The target is bacterial thioredoxin.

Target sequence: MGERATLVQFSTAFCQPCRATRRILDEVAGMVAGVTHVEVDAEARLDLVRRLGVMRTPTVLVLDAAGRVTRRASGQPRKADVIAALGDAVP

Starting nanobody (VHH), numbered sequentially along the chain: QLQLVESGGGLVQAGGSLRLSCTASGFAFDMGWFRQGPGKEREFVAVIEWWGDATYYVDSVKGRFTISRDNAKNTLYLQMNSLKSEDTAVYYCAADEKLKLEFPYWGKGTRVTVSS

This is the structural model for those sequences.
Amino acid sequence: MGERATLVQFSTAFCQPCRATRRILDEVAGMVAGVTHVEVDAEARLDLVRRLGVMRTPTVLVLDAAGRVTRRASGQPRKADVIAALGDAVP
Amino acid sequence: QLQLVESGGGLVQAGGSLRLSCTASGFAFDMGWFRQGPGKEREFVAVIEWWGDATYYVDSVKGRFTISRDNAKNTLYLQMNSLKSEDTAVYYCAADEKLKLEFPYWGKGTRVTVSS
């Protein structure tokens, strides 16, 4: 649970970009106080995948403290883009 | 770790209404209400999901109970209308922080007694 923000990652098994994204998001969450990384198995939550319109993995959502989605990235994000997106979610 | 505290239980006559509240110590993704009646197993009542506030209810309460939440206050509600004696139970708030629809966090419960 992210006090200030949450990075939600949708992943599947045998997905190299998902592994790379996990490393990036874990690193960023460790650098910024109050940020948590939550990884969701897309195959276990197809219901949520459909409702959110997740079209491929990895997909990353940046949430503010109230759980609102402030940014979305489809595909492996760049670390700098994740950090910039957190600026929009964390006051 | 996430803490949940229920309130609003009490004694109410059949046909009456009651509103339960559950305050969480922080943001949770999915939240729900469960209940345990005398001599019965705990049963699902209602859930509200993080995305789009989608709601689901056990059939016996549909049309009578409404689950809602206020994420700014980290508070979950259950509006209970047209109460029946069968609704007598301890009501528990439950929450999930990982989007798995597994509820590892529970409150201590609030008692609702519906008299005939």

All structures and binding effects here are computed predictions, not experimental measurements.

## Design 1: F29Y and W51Y

Is the pair F29Y and W51Y affinity-enhancing, affinity-reducing or affinity-neutral?

Result: Predicted to be affinity-reducing. In the starting binder, Phe29 packs against target Val8 and Leu63, while Trp51 lies against target Arg51, Leu52 and Val69 and hydrogen-bonds to Arg51's backbone. Neither tyrosine can be placed reliably. The start remains the working design, which changes only when a variant beats it.

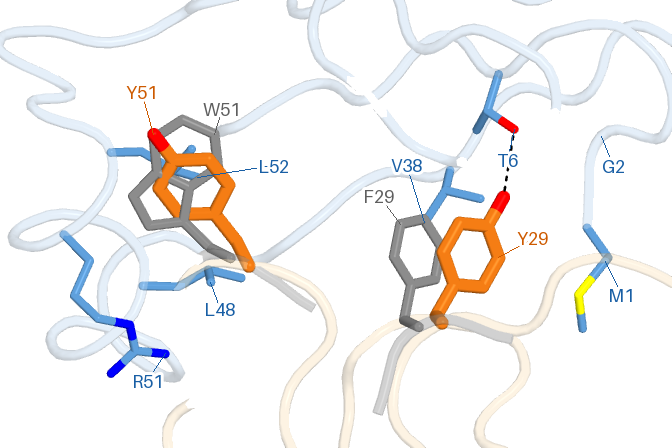
F29Y and W51Y, with old side chains gray, new ones orange and target residues, including Val38, Arg51 and Leu52, blue. These views use one predicted model apiece and draw its polar contacts as dashes; the description keeps to bonds found in a majority of the models.

## Design 2: D53G

What consequence does D53G have for binding?

Result: Essentially none is predicted, so the edit is dropped. Neither aspartate nor glycine holds a steady target contact here, although binder Phe29 gains one with target Met1.

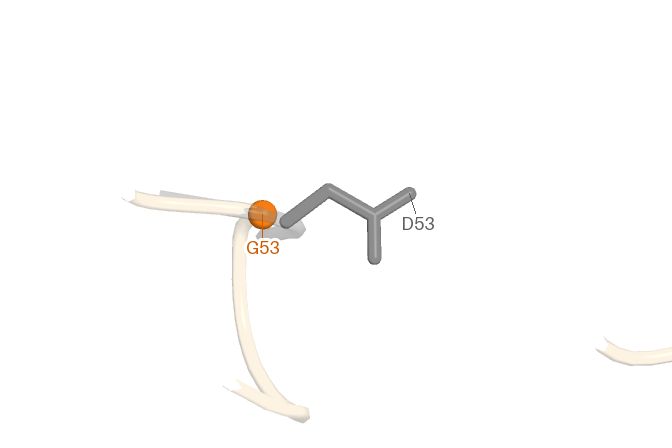
D53G, with no target residue close enough to draw.

## Design 3: L99G and L101Y

What is the predicted effect of L99G with L101Y?

Result: Negative. Binder Leu99 nestles against target Val40 and Leu48, and its backbone hydrogen-bonds to target Arg45, which binder Leu101 also touches. The new arrangement is uncertain, but glycine has no side chain to replace Leu99's packing.

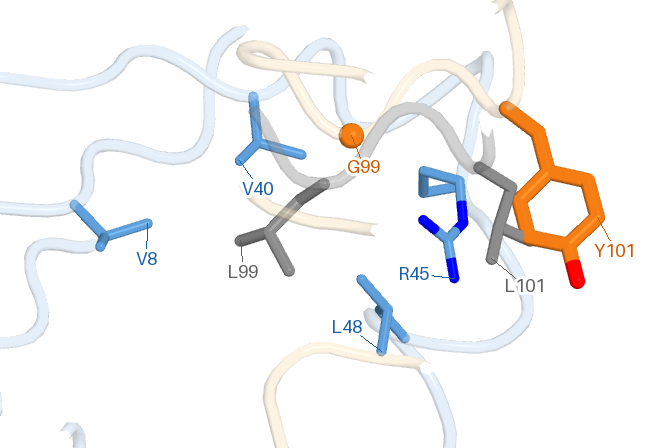
L99G and L101Y near target Val40, Arg45 and Leu48.

## Design 4: A28W and W50I

How does binding fare with A28W and W50I?

Result: Modelled binding is impaired. Binder Ala28 has no steady contact, whereas Trp50 covers target Leu52, Leu63 and Val69 and hydrogen-bonds to the backbone of target Gly67. Isoleucine's side chain cannot form that bond, though without a dependable pose either edit could be responsible.

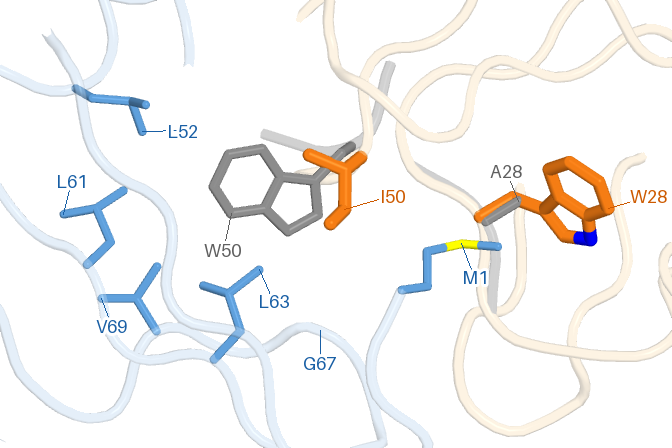
A28W and W50I near target Leu52, Leu63 and Gly67.

## Design 5: W51Y and L101I

Do W51Y and L101I improve binding?

Result: No, they are predicted to be roughly neutral and are not kept. Tyrosine preserves an aromatic ring and isoleucine a greasy side chain, which may explain the tolerance. Whether the contacts around target Arg51 and Arg45 survive is unclear.

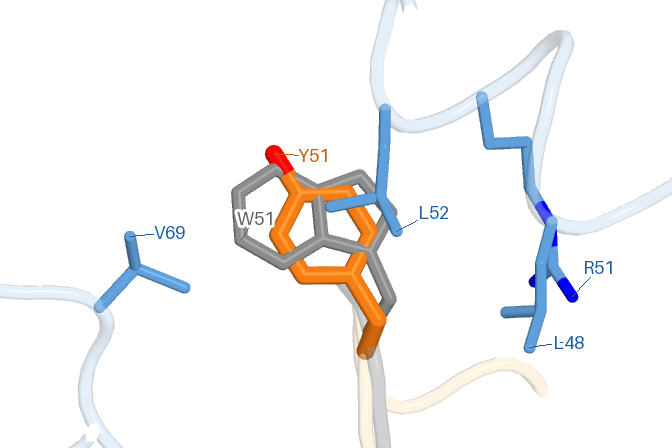
W51Y near target Arg51, Leu52 and Val69.

## Design 6: E97A and L99F

What is the expected outcome of E97A with L99F?

Result: Probably diminished binding. Binder Glu97 only grazes target Met1 and Val38, while Leu99 sits against target Val40 and Leu48. Phenylalanine may be too bulky there, but the new geometry is unresolved and the edits cannot be separated.

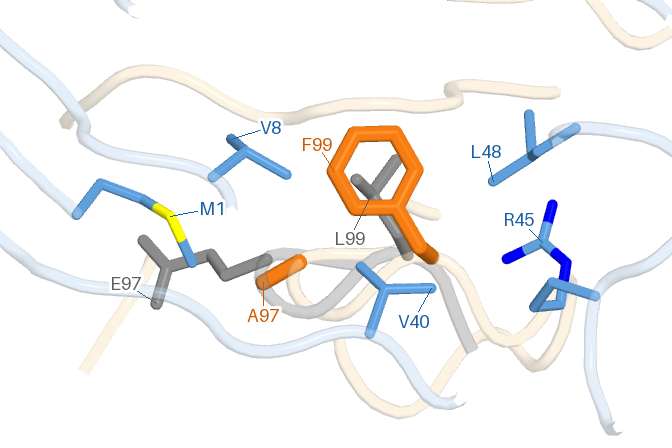
E97A and L99F near target Met1, Val40 and Leu48.

## Design 7: F29V and W51Q

Do F29V and W51Q enhance affinity, reduce it or leave it alone?

Result: They reduce predicted affinity. Two binder rings are removed, one from target Val8 and Leu63, the other from target Arg51, Leu52 and Val69. The smaller replacements probably cover less nonpolar surface, though their placement is doubtful.

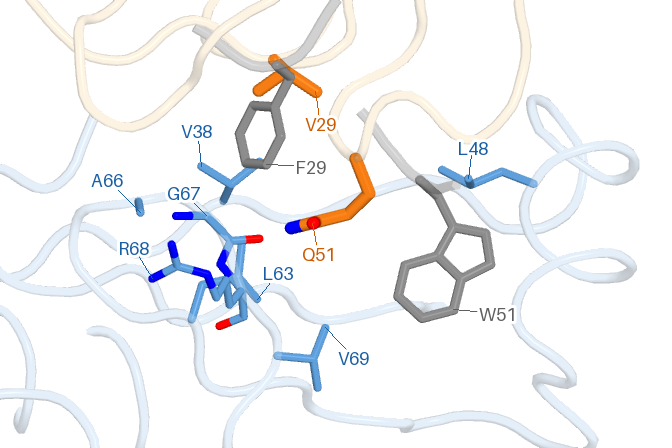
F29V and W51Q laid onto the working design's pose, near target Val38, Leu63 and Val69.

## Design 8: E97R and L101G

What do E97R and L101G do to binding?

Result: Predicted binding becomes stronger, and both edits enter the working design. Binder Arg97 lies against target Glu3 and forms a salt bridge that glutamate could not. This plausibly outweighs two losses: binder Gly101 hardly reaches target Arg45, and binder Trp50 leaves target Val69. Binder Glu49 also no longer sits near the like-charged target Asp47, so either edit may contribute.

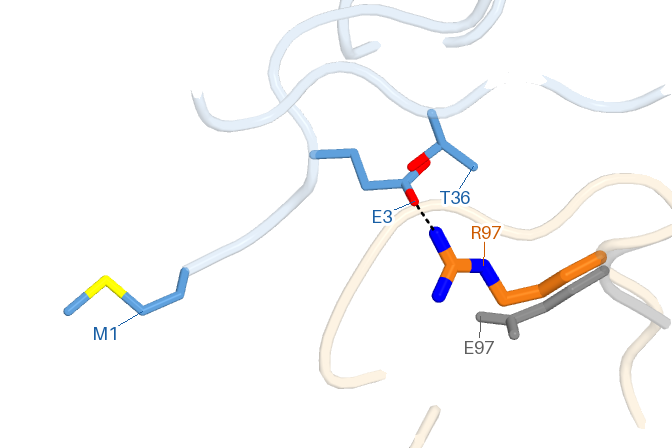
E97R near target Met1, Glu3 and Thr36.

## Design 9: W50A and W51I

Briefly, what is the computed effect of W50A with W51I?

Result: Strongly negative. The binder's adjacent tryptophans cover target Arg51, Leu52 and Leu63 and hydrogen-bond to the target backbone. No trustworthy pose emerges, but alanine and isoleucine offer less surface and no side-chain hydrogen bonds.

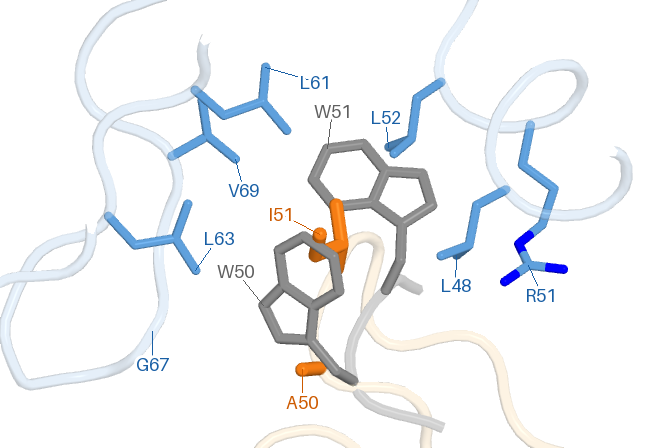
W50A and W51I near target Arg51, Leu52, Leu63 and Gly67.

## Design 10: G52Y

How would you characterise binding after G52Y?

Result: Severely impaired, by prediction. Binder Gly52 has no steady target contact and the tyrosine's position is uncertain, so contacts don't explain this. Glycine may allow a loop shape that the neighbouring tryptophans need.

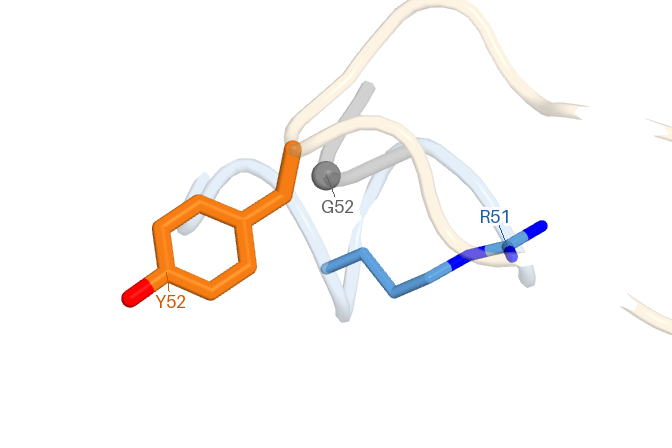
G52Y near target Arg51.

## Design 11: F27Y and E49D

Does combining F27Y with E49D improve binding?

Result: No, modelled binding is much worse. Binder Phe27 rests on target Leu63, Ala66 and Gly67, and binder Glu49 forms a salt bridge with target Arg51. The variant has no reliable pose. The added hydroxyl may suit that patch poorly, or the shorter aspartate may miss its partner.

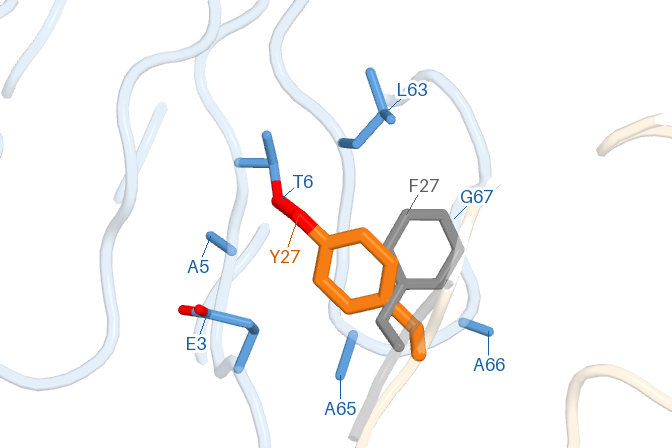
F27Y near target Leu63, Ala66 and Gly67.

## Design 12: F29Y

What should we expect from F29Y alone?

Result: Probably greatly diminished binding. Binder Phe29 meets target Val8 and Leu63, whose side chains offer a hydroxyl no hydrogen-bond partner. Burying that polar group is a plausible cost, although the tyrosine cannot be confidently located.

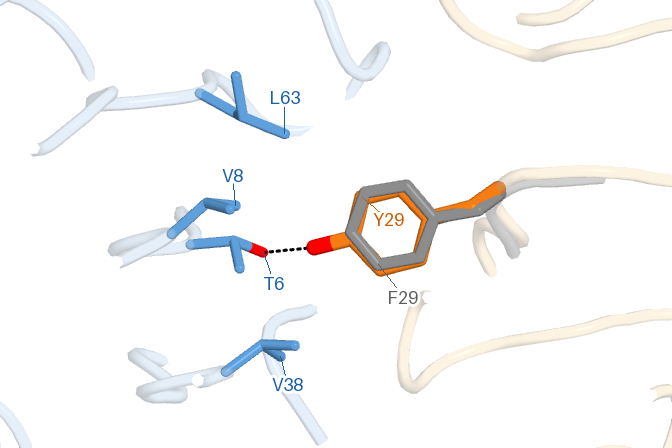
F29Y near target Val8, Val38 and Leu63.

## Design 13: D53G and A54R

Is D53G with A54R affinity-enhancing, affinity-reducing or affinity-neutral?

Result: Predicted to be affinity-enhancing, and both edits are carried forward. Binder Ala54 only brushes target Arg51, whereas Arg54 packs against it despite their shared positive charge. Binder position 53 still has no steady contact. Since D53G alone is neutral in Design 2, the arginine is the likelier contributor.

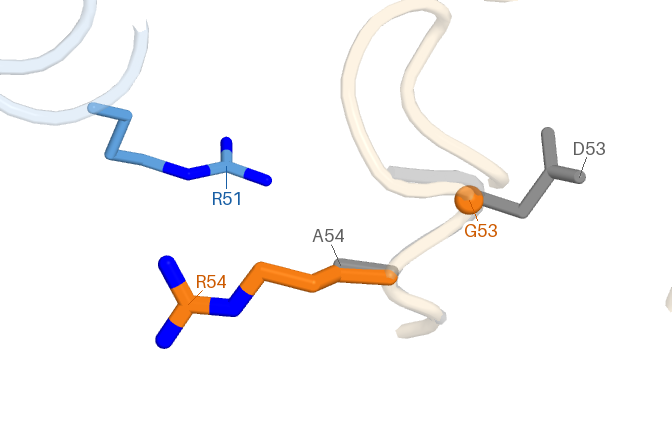
D53G and A54R near target Arg51.

## Design 14: L99I

What happens to binding with L99I?

Result: It is predicted to become far weaker. Isoleucine is as large as leucine but branches closer to the backbone. That could spoil the fit against target Val40 and Leu48 or the backbone hydrogen bond to target Arg45; the structure is too uncertain to say.

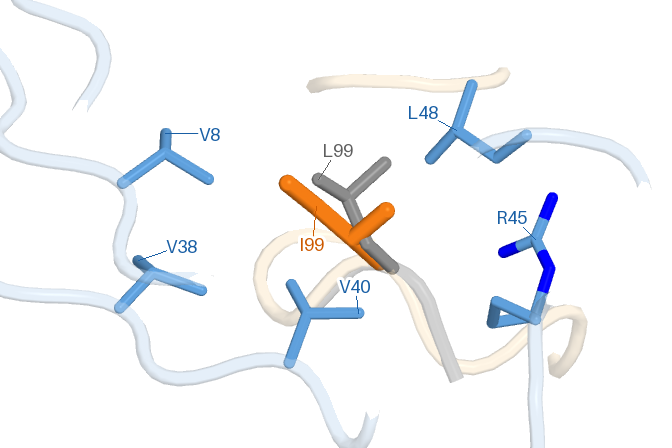
L99I near target Val40, Arg45 and Leu48.

## Design 15: R97H

How does R97H affect modelled binding?

Result: Negatively. Binder Arg97 forms a salt bridge with target Glu3, while the shorter, mostly uncharged histidine merely skims target Val38. This suggests the bridge contributes to the gain in Design 8.

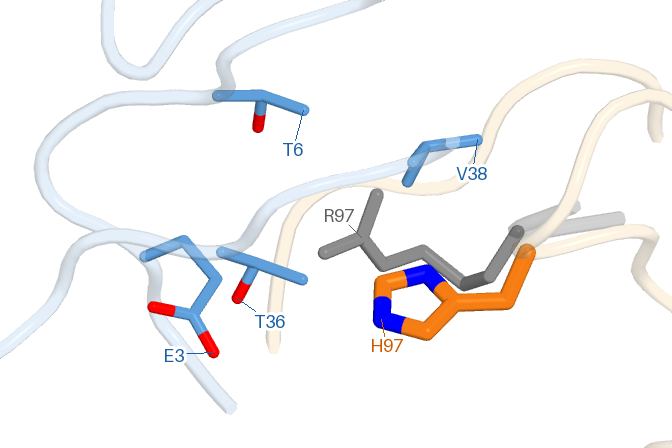
R97H near target Glu3 and Val38.

## Design 16: P104D

How does binding respond to P104D?

Result: Predicted binding improves, and the edit joins the working design. Neither proline nor aspartate steadily touches the target, so contacts offer no explanation. Replacing a rigid proline might let the binder's loop settle more favourably.

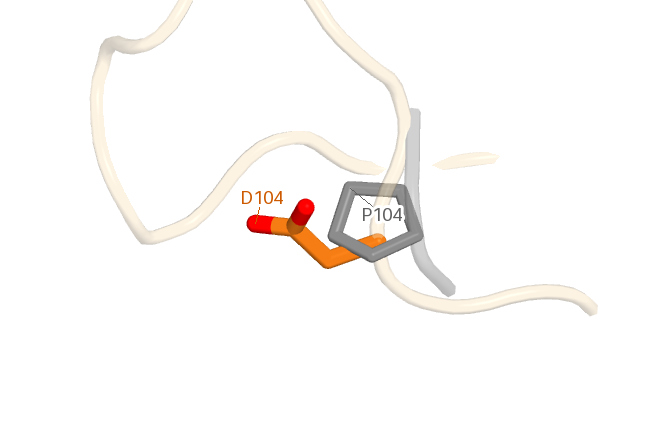
P104D, with no target residue near enough to show.

## Design 17: F27Y and K100E

Do F27Y and K100E improve binding?

Result: No, they make computed binding far worse. Binder Tyr27 keeps phenylalanine's contacts with target Ala66 and Gly67 but loses Leu63. Binder residue 100 only glances off target Arg45, whichever charge it carries. Both designs containing F27Y fare very poorly, which casts suspicion on the hydroxyl without isolating it.

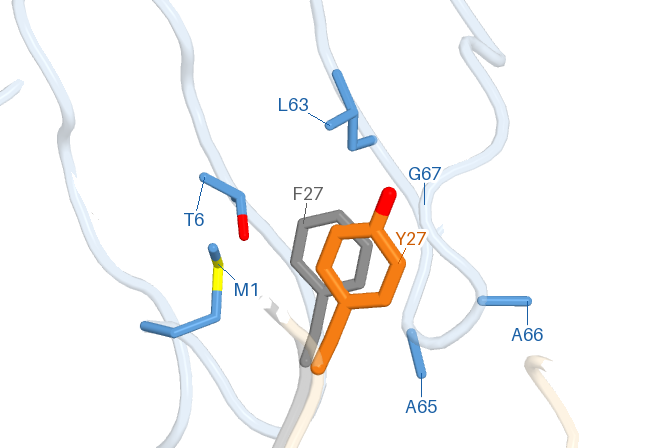
F27Y near target Leu63, Ala66 and Gly67.

## Design 18: G101Y

What is the expected binding outcome of G101Y?

Result: Probably diminished binding. Where binder Gly101 scarcely meets target Arg45, tyrosine packs against and hydrogen-bonds to both Arg45 and Asp47 on the target. These added contacts don't explain the decline, and they show that more contact need not mean a better design.

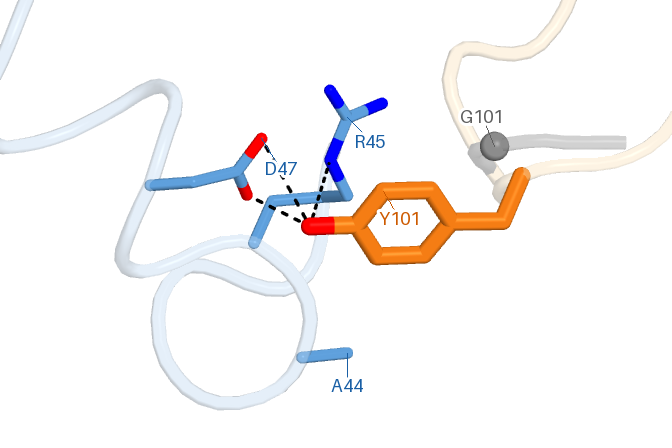
G101Y near target Ala44, Arg45 and Asp47.

## Design 19: W51E and R54M

Do W51E and R54M raise affinity, lower it or leave it unchanged?

Result: They lower predicted affinity sharply. Binder Glu51 still touches target Leu52 but loses tryptophan's contacts with target Arg51 and Val69, including the hydrogen bond. Binder Met54 removes the like charge beside target Arg51 but makes no steady contact. Lost aromatic packing is a likely cause, though both edits may matter.

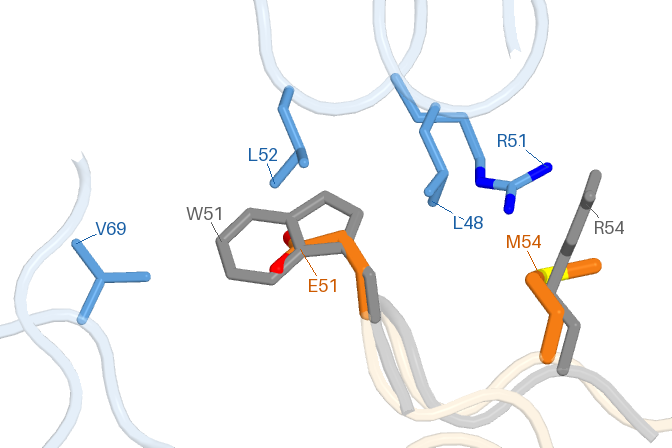
W51E and R54M near target Arg51, Leu52 and Val69.

## What this target wants

The best is Design 16, which carries D53G, A54R, E97R, L101G and P104D. It is predicted to bind far better than the start, with moderate confidence in its interface.

Final sequence: QLQLVESGGGLVQAGGSLRLSCTASGFAFDMGWFRQGPGKEREFVAVIEWWGGRTYYVDSVKGRFTISRDNAKNTLYLQMNSLKSEDTAVYYCAADRKLKGEFDYWGKGTRVTVSS

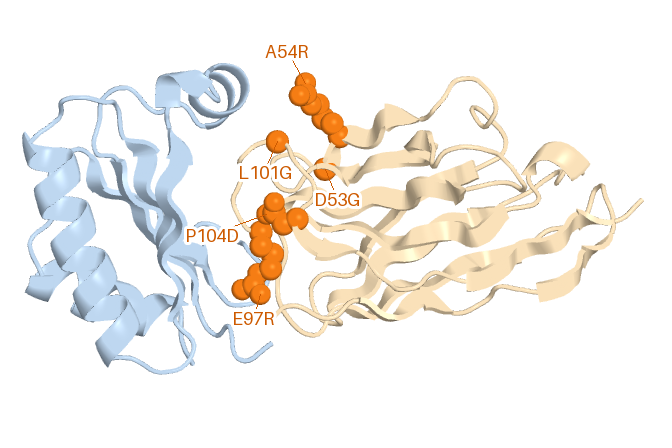
The final complex, with the target pale blue, the binder pale orange and side chains that differ from the start as orange spheres.

The predictions favour a closely fitted hydrophobic core on the binder: Phe27 and Phe29 around target Leu63, Trp50 and Trp51 around target Leu52, and Leu99 against target Val40 and Leu48. Binder position 51 appears to need an aromatic ring, with tyrosine tolerated in one pairing.

Around that core, they favour long charged side chains on the binder, with Arg97 reaching target Glu3, and Glu49 and Arg54 beside target Arg51. In the binder's loops, glycine beats tyrosine at 52 and 101, and aspartate beats proline at 104.

They argue against adding a hydroxyl to binder Phe29, and probably Phe27, against swapping the tryptophans for small or acidic residues, and against reshaping Leu99, even to isoleucine.